Substitutions in a minibinder against a STAS domain protein

The target is a STAS domain-containing protein from Hyphomicrobiales.

Target sequence: MPRSTETECGPCTTAEREAALGEDMIAAAPPRPETHAVVIGHRTLPLVLTLMHRGCAAVAGLQLGTRAPDSEPADLAWIADPRTDAELHAAMEAACHRIGPQGRVVLDVTSLAQAGGLAAVQRLITAFGLSVASIGDSSLHLILVATRAPTMARAA

Starting binder sequence: PDEIVKEIRKALKEFDIDDYEIERFPLSGGREIIIRVYVKDRKDKKRKKKKIVFVYPKEEEEN

This is the structural model for those sequences.
């Protein structure tokens, strides 16, 4: 029997999975030219560089667990692989502090959906006042795109 | 802080980015390390420098 067939037949290392994540997040919501983006996650560096290469004018990378410094508004926020509800909550606070009414949040929720189900993730996103506009399920990642809720015609 | 900059330079090389400046302007009074990178956009043919900001937790330096 195979000794380490997954090693030979499993090309998705951590680094390769991280590289594929950037492409999947771009495919879910392609950035417009001159986008100002923020990336919040555990390892932001390759994602930040991916966005810069795709034409973003400015990109900030915020490692999870840092306070958001005074920072420029963003048109696009990426939340990469939060692994606990607390991490997702903190990342959403940072993203929502930066995005404007037309901003988009792209979230890799693969770990959380596997751990606690997608519905719980969607409820937290909705609690921040965002609407999930799409759900993408690639071979490697579960990616949500959320926008601020549309203008209410009349609010109570 | 030099280890973080080494990682950034390594990643920039892996992304085939060789024309950039790194700025470590004054540390905030907070608990974060802020590193700014200004990249000249050779591949896009635009002359504007692109701005990257990295925010990391501060390495423990004090007792």

Every structure and outcome here is computed, and none has been checked by experiment.

Q: Would you expect K43R with I52L to help this binder engage the target?

A: Yes, the pair is predicted to help, and both enter the working design. In the binder's third strand, Leu52 keeps isoleucine's contacts with target Val48 and Met52 and adds Val59, perhaps fitting this hydrophobic patch better. Loop position 43 has no lasting contact before or after, though neither substitution is tested alone.

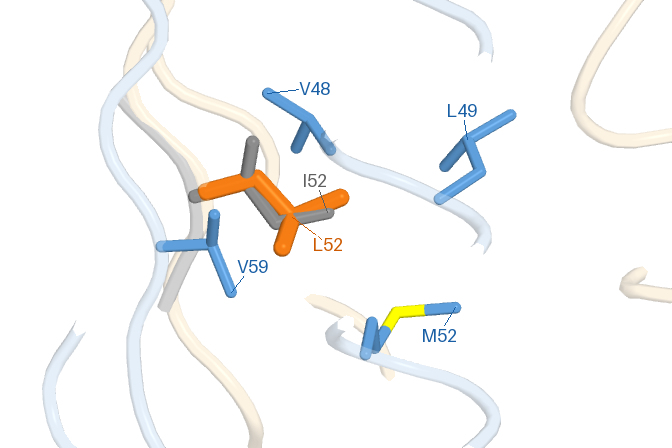
I52L beside target Val48, Leu49, Met52 and Val59, with the old side chain gray, the new one orange and target residues blue. In every panel, a dashed line is a polar contact in that particular model; the text goes by what most predictions agree on, which may be fewer bonds.

Q: What is your call on I8V with K51E: keep, cut or indifferent?

A: Cut; predicted binding worsens. In the binder's first helix, Val8 still meets target Leu45. In the third strand, Glu51 retains backbone hydrogen bonds to target Ala57 and Val59 but loses lysine's salt bridge to Glu72. Charge reversal is a plausible cause, although the smaller valine may contribute.

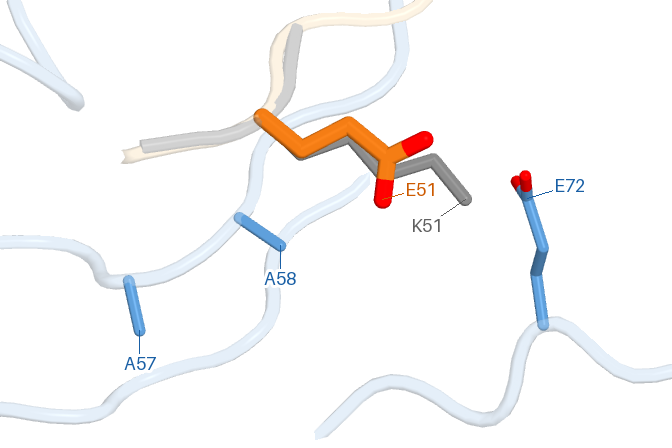
K51E with target Ala57, Ala58 and Glu72.

Q: How should K51R rank against the working design?

A: About level in predicted binding, so Lys51 stays. Arginine preserves the backbone bonds and the salt bridge to target Glu72, suggesting that either positive side chain serves.

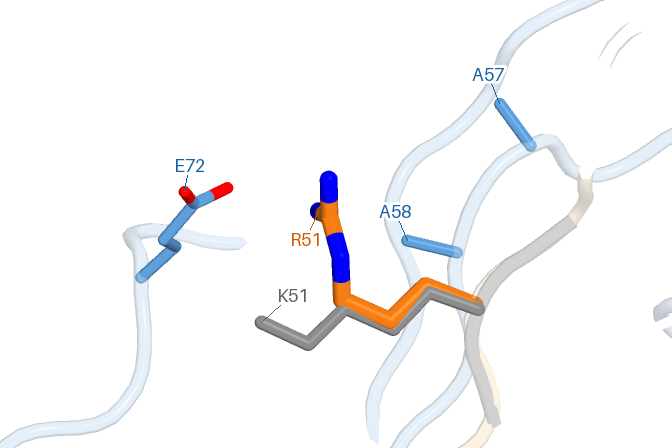
K51R with target Ala57, Ala58 and Glu72.

Q: What does L12A do to affinity?

A: It sharply lowers predicted affinity and is dropped. Binder Leu12, in the first helix, only grazes target Leu49, yet the alanine variant cannot be placed reliably. So light a contact hardly explains the loss; leucine may support the binder's own fold.

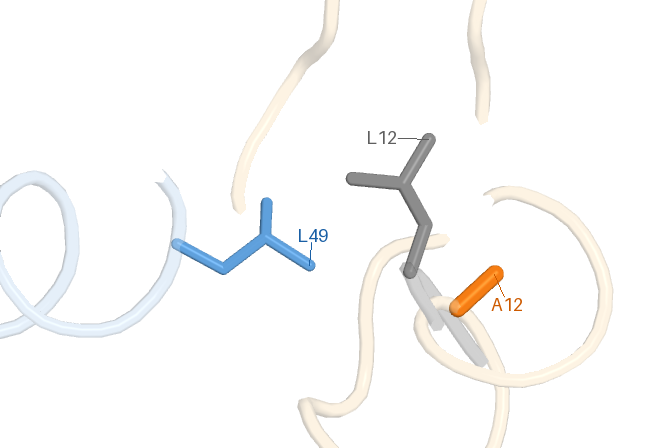
L12A with target Leu49.

Q: Would you expect K51R with L52W to help?

A: No, the pair should greatly hinder engagement and is discarded. No dependable complex emerges. Since K51R alone was neutral, suspicion falls on tryptophan, probably too bulky for leucine's place against target Val48, Met52 and Val59.

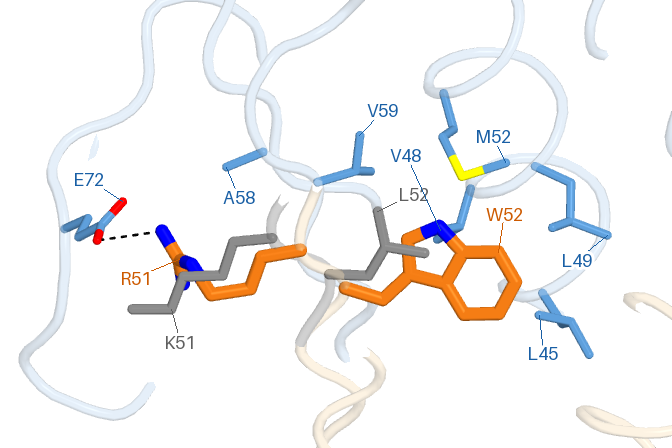
L52W and K51R with target Leu45, Val48, Leu49, Met52, Ala58, Val59 and Glu72.

Q: Keep, cut or indifferent on V53W with P57Y?

A: Cut; modelled binding is far worse, and the binder's placement becomes uncertain. In its third strand, Val53 had backbone bonds to target Val59 and Gly61 and lay against Ala60, while Pro57 met Gln63 and Thr66. Either large aromatic ring might disturb this close pairing of strands.

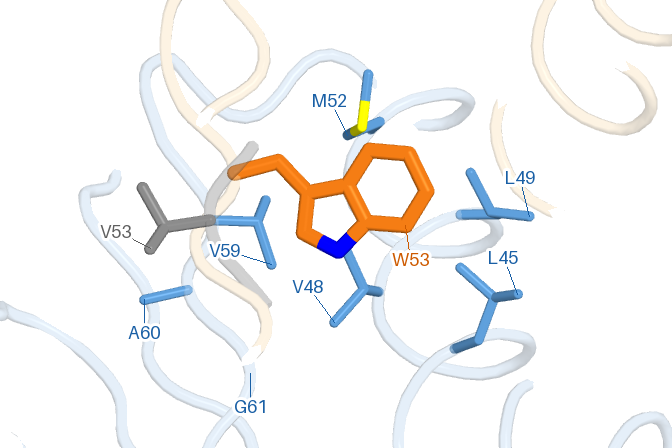
V53W with target Leu45, Val48, Leu49, Met52, Val59, Ala60 and Gly61.

Q: Where should K48F with V53T rank?

A: Roughly level in the prediction, so neither is adopted. Binder Thr53, shaped much like valine, keeps the same contacts. Phenylalanine at loop position 48 gives up lysine's salt bridge to target Glu34. Binder Val39 and Lys50 also lose interactions with target Met52, while binder Glu7 gains one with Leu45, so losses and gains may offset.

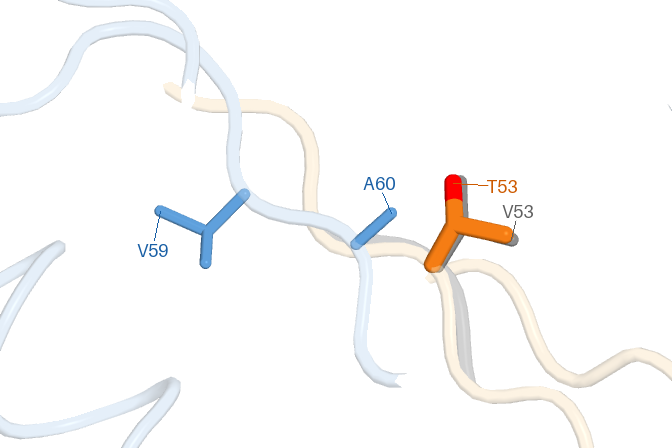
V53T with target Val59 and Ala60.

Q: Can you tell me what R31A does to affinity?

A: It lowers predicted affinity, and Arg31 stays. This binder loop residue brushes target Arg67, and alanine loses that touch. Such a faint contact between like charges offers little explanation.

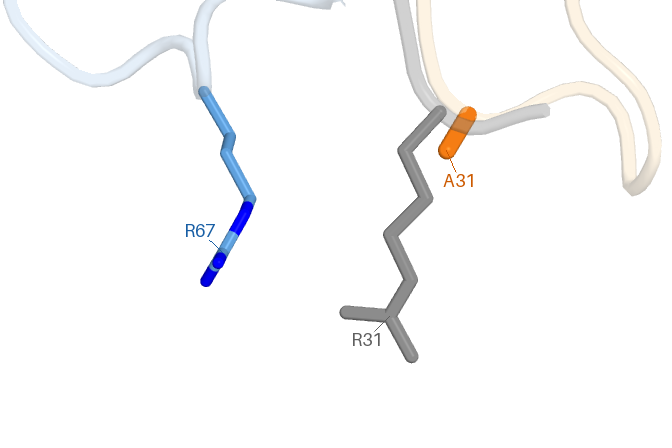
R31A with target Arg67.

Q: Should R31K with F54V help the binder engage?

A: No, predicted engagement is far poorer, with no trustworthy arrangement, and both are rejected. Binder Phe54, in the third strand, covered target Leu45 and Val48, which valine may be too small to do. Lysine keeps the charge at position 31, but could share the blame.

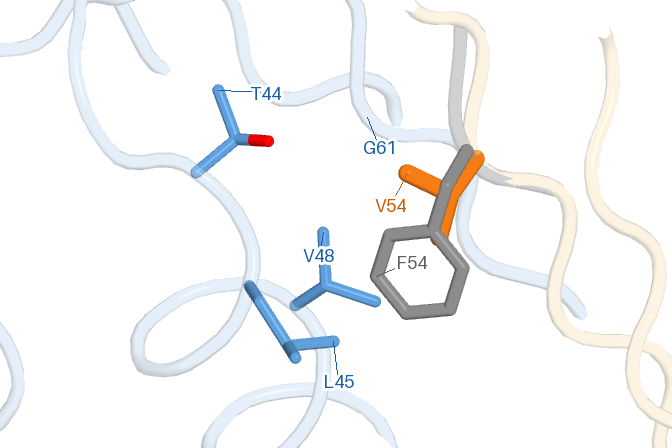
F54V with target Thr44, Leu45, Val48 and Gly61.

Q: Your call on E32A with K50E?

A: Cut; computed binding falls steeply. In the binder's second strand, Glu32 lay against target Thr66 and Arg67 and hydrogen-bonded to the latter's backbone; alanine does neither. In the third strand, Glu50 loses lysine's packing and hydrogen bond with target Met52, merely skimming Ala57 and Ala58. The binder shifts, separating its Val39 from Met52 and its Lys51 from Ala57 and Glu72.

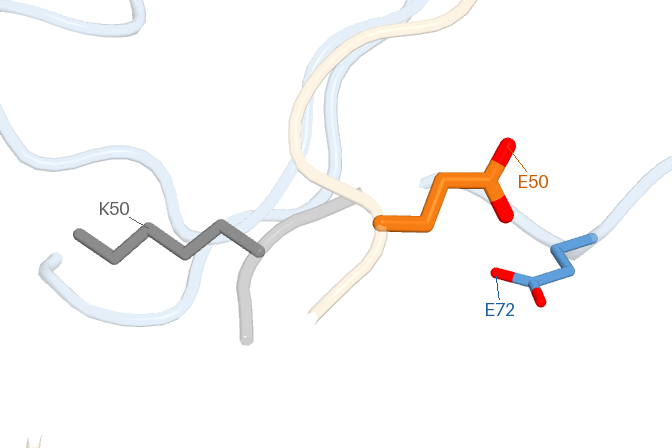
K50E with target Glu72, the old binder overlaid on the new pose.

Q: How should R31M rank?

A: Below the working design in predicted binding, so it is set aside. Methionine loses the touch on target Arg67, and neighbouring binder Glu32 loses its Thr66 contact and its bond to Arg67. Binder Val37 replaces Val39 against target Met52. With alanine also worse, Arg31 may help position this loop.

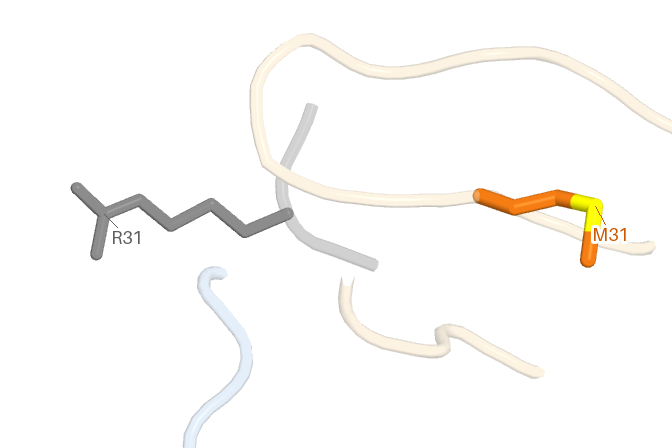
R31M, with the old binder overlaid on the new pose.

Q: What do E32I and V53L together do to affinity?

A: They leave predicted affinity about unchanged and are not retained. Binder Ile32 trades glutamate's interactions with target Thr66 and Arg67 for hydrophobic contact with Pro69, while Leu53 reproduces valine's contacts. Binder Arg43 gains a hydrogen bond to target His53, and binder Tyr56 leaves Gln63. These exchanges may balance.

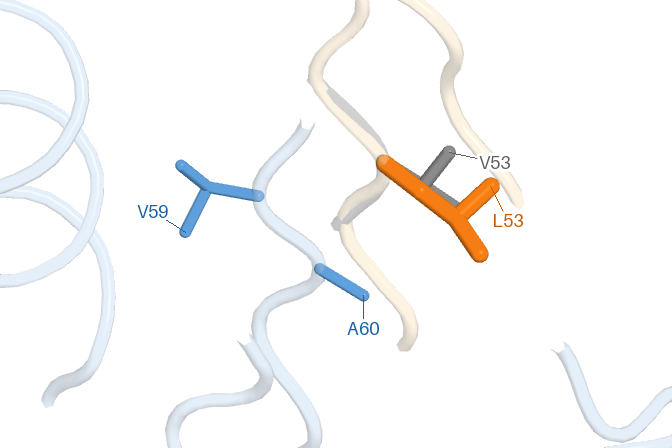
V53L with target Val59 and Ala60.

Q: Would you expect K50E alone to help?

A: No, it should hinder engagement severely, so Lys50 remains. Binder positions 50 and 39 again lose target Met52, and although binder Lys51 now meets that residue, it parts from Ala57 and Glu72. This substitution therefore suffices for a large loss, possibly because negative charge suits a region near target Glu34 poorly.

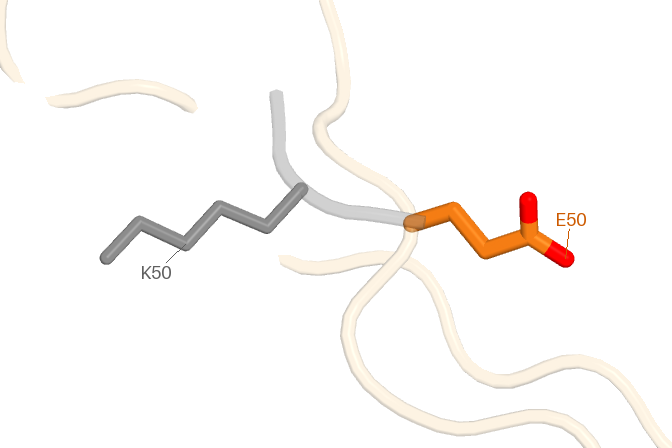
K50E, with the old binder superimposed on the new pose.

Q: Keep, cut or indifferent on K51L with L52V?

A: Cut; predicted binding is much worse, and no credible complex forms. Binder Leu51 cannot make a salt bridge to target Glu72, and Val52 may be too short for the patch at target Val48, Met52 and Val59. Their effects cannot be separated.

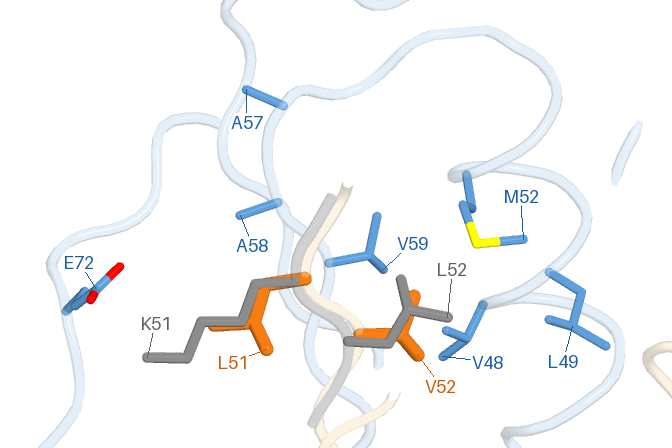
K51L and L52V with target Val48, Leu49, Met52, Ala57, Ala58, Val59 and Glu72.

Q: Where does F15V with K50R belong in the ranking?

A: About level in modelled binding, so the working design stands. In the binder's first helix, Val15 loses phenylalanine's contacts with target Leu49 and His53. Binder Arg50 loses the hydrogen bond to target Met52 but lies against Met52, Gly55 and Ala57 and forms a salt bridge with Glu34. A gain may be masking a loss.

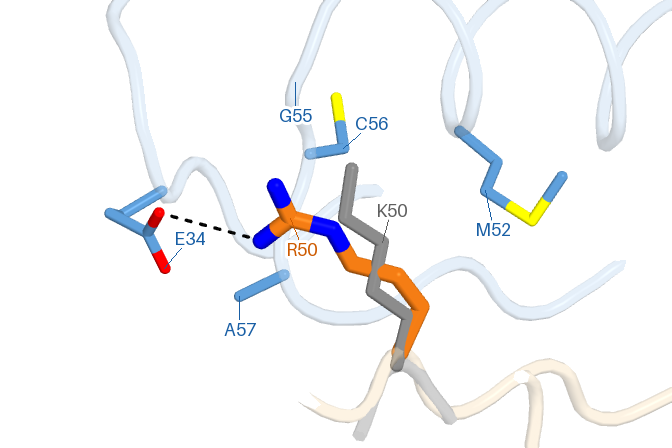
K50R with target Glu34, Met52, Gly55, Cys56 and Ala57.

Q: What does I4R do to affinity?

A: It raises predicted affinity and joins the working design. In the binder's first helix, Ile4 had no persistent target contact, whereas the longer, polar arginine just reaches target Gln63. That light touch does not fully explain the gain.

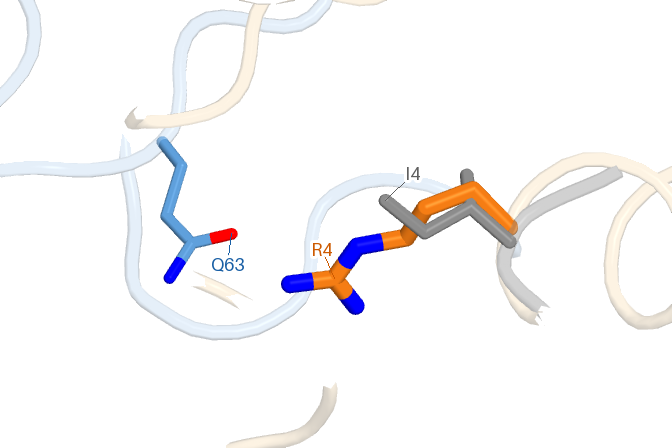
I4R with target Gln63.

Q: Would you expect K48R with V53L to help?

A: Yes, the pair should help, and both are carried forward. Binder Arg48 keeps the salt bridge to target Glu34 and also rests against it. Leu53 preserves valine's contacts, and binder loop residue Leu27 now meets target Pro69. Arginine's broader contact may matter, but this step isolates neither substitution.

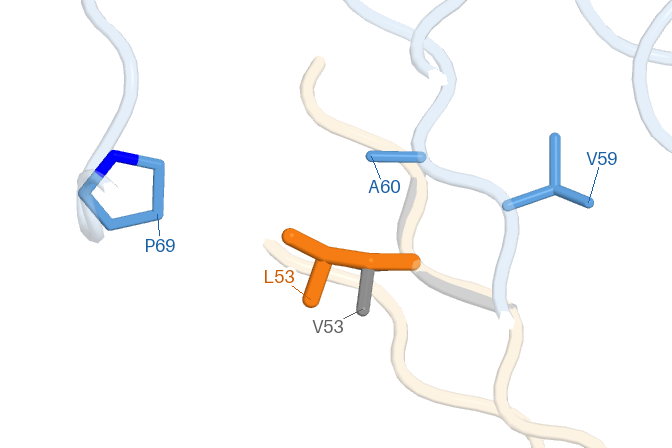
V53L with target Val59, Ala60 and Pro69.

The best design overall carries I4R, K43R, K48R, I52L and V53L. It is predicted to bind far better than the start, with a confidently modelled interface.

Final binder sequence: PDERVKEIRKALKEFDIDDYEIERFPLSGGREIIIRVYVKDRRDKKRRKKKLLFVYPKEEEEN

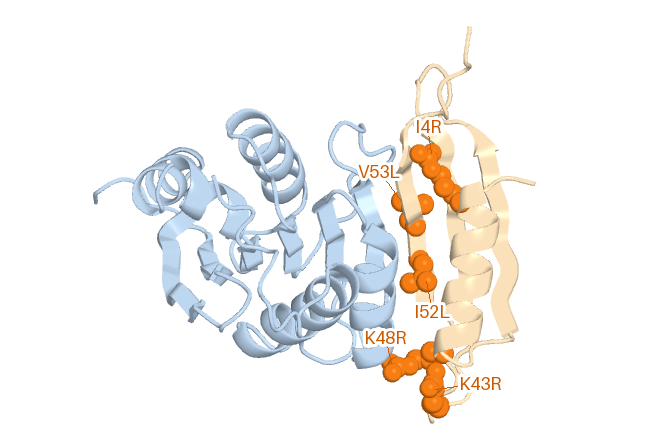
The final complex, with the target pale blue, the binder pale orange and side chains that differ from the start as orange spheres.

What does this target want from a binder? The predictions favor a strand whose backbone, at binder positions 51, 53 and 55, pairs with the target from Ala57 to Gln63. Hydrophobic side chains cover the adjacent target helix: binder Leu52 against Val48 and Met52, Phe54 against Leu45 and Val48, and Ile8, Ala11 and Phe15 along Leu45, Leu49 and His53. Binder position 53 accommodates valine, threonine or leucine in the combinations tried.

The predictions also favor positive side chains at binder positions 50 and 51, arginine at 4 and 31, leucine at 12, and perhaps arginine at 48 facing target Glu34. They argue against glutamate at 50, alanine at 12, alanine or methionine at 31, and probably tryptophan at 52. On the weaker evidence of paired substitutions, they also discourage removing the positive charge at 51, shrinking 52 or 54, and placing large aromatics at both 53 and 57.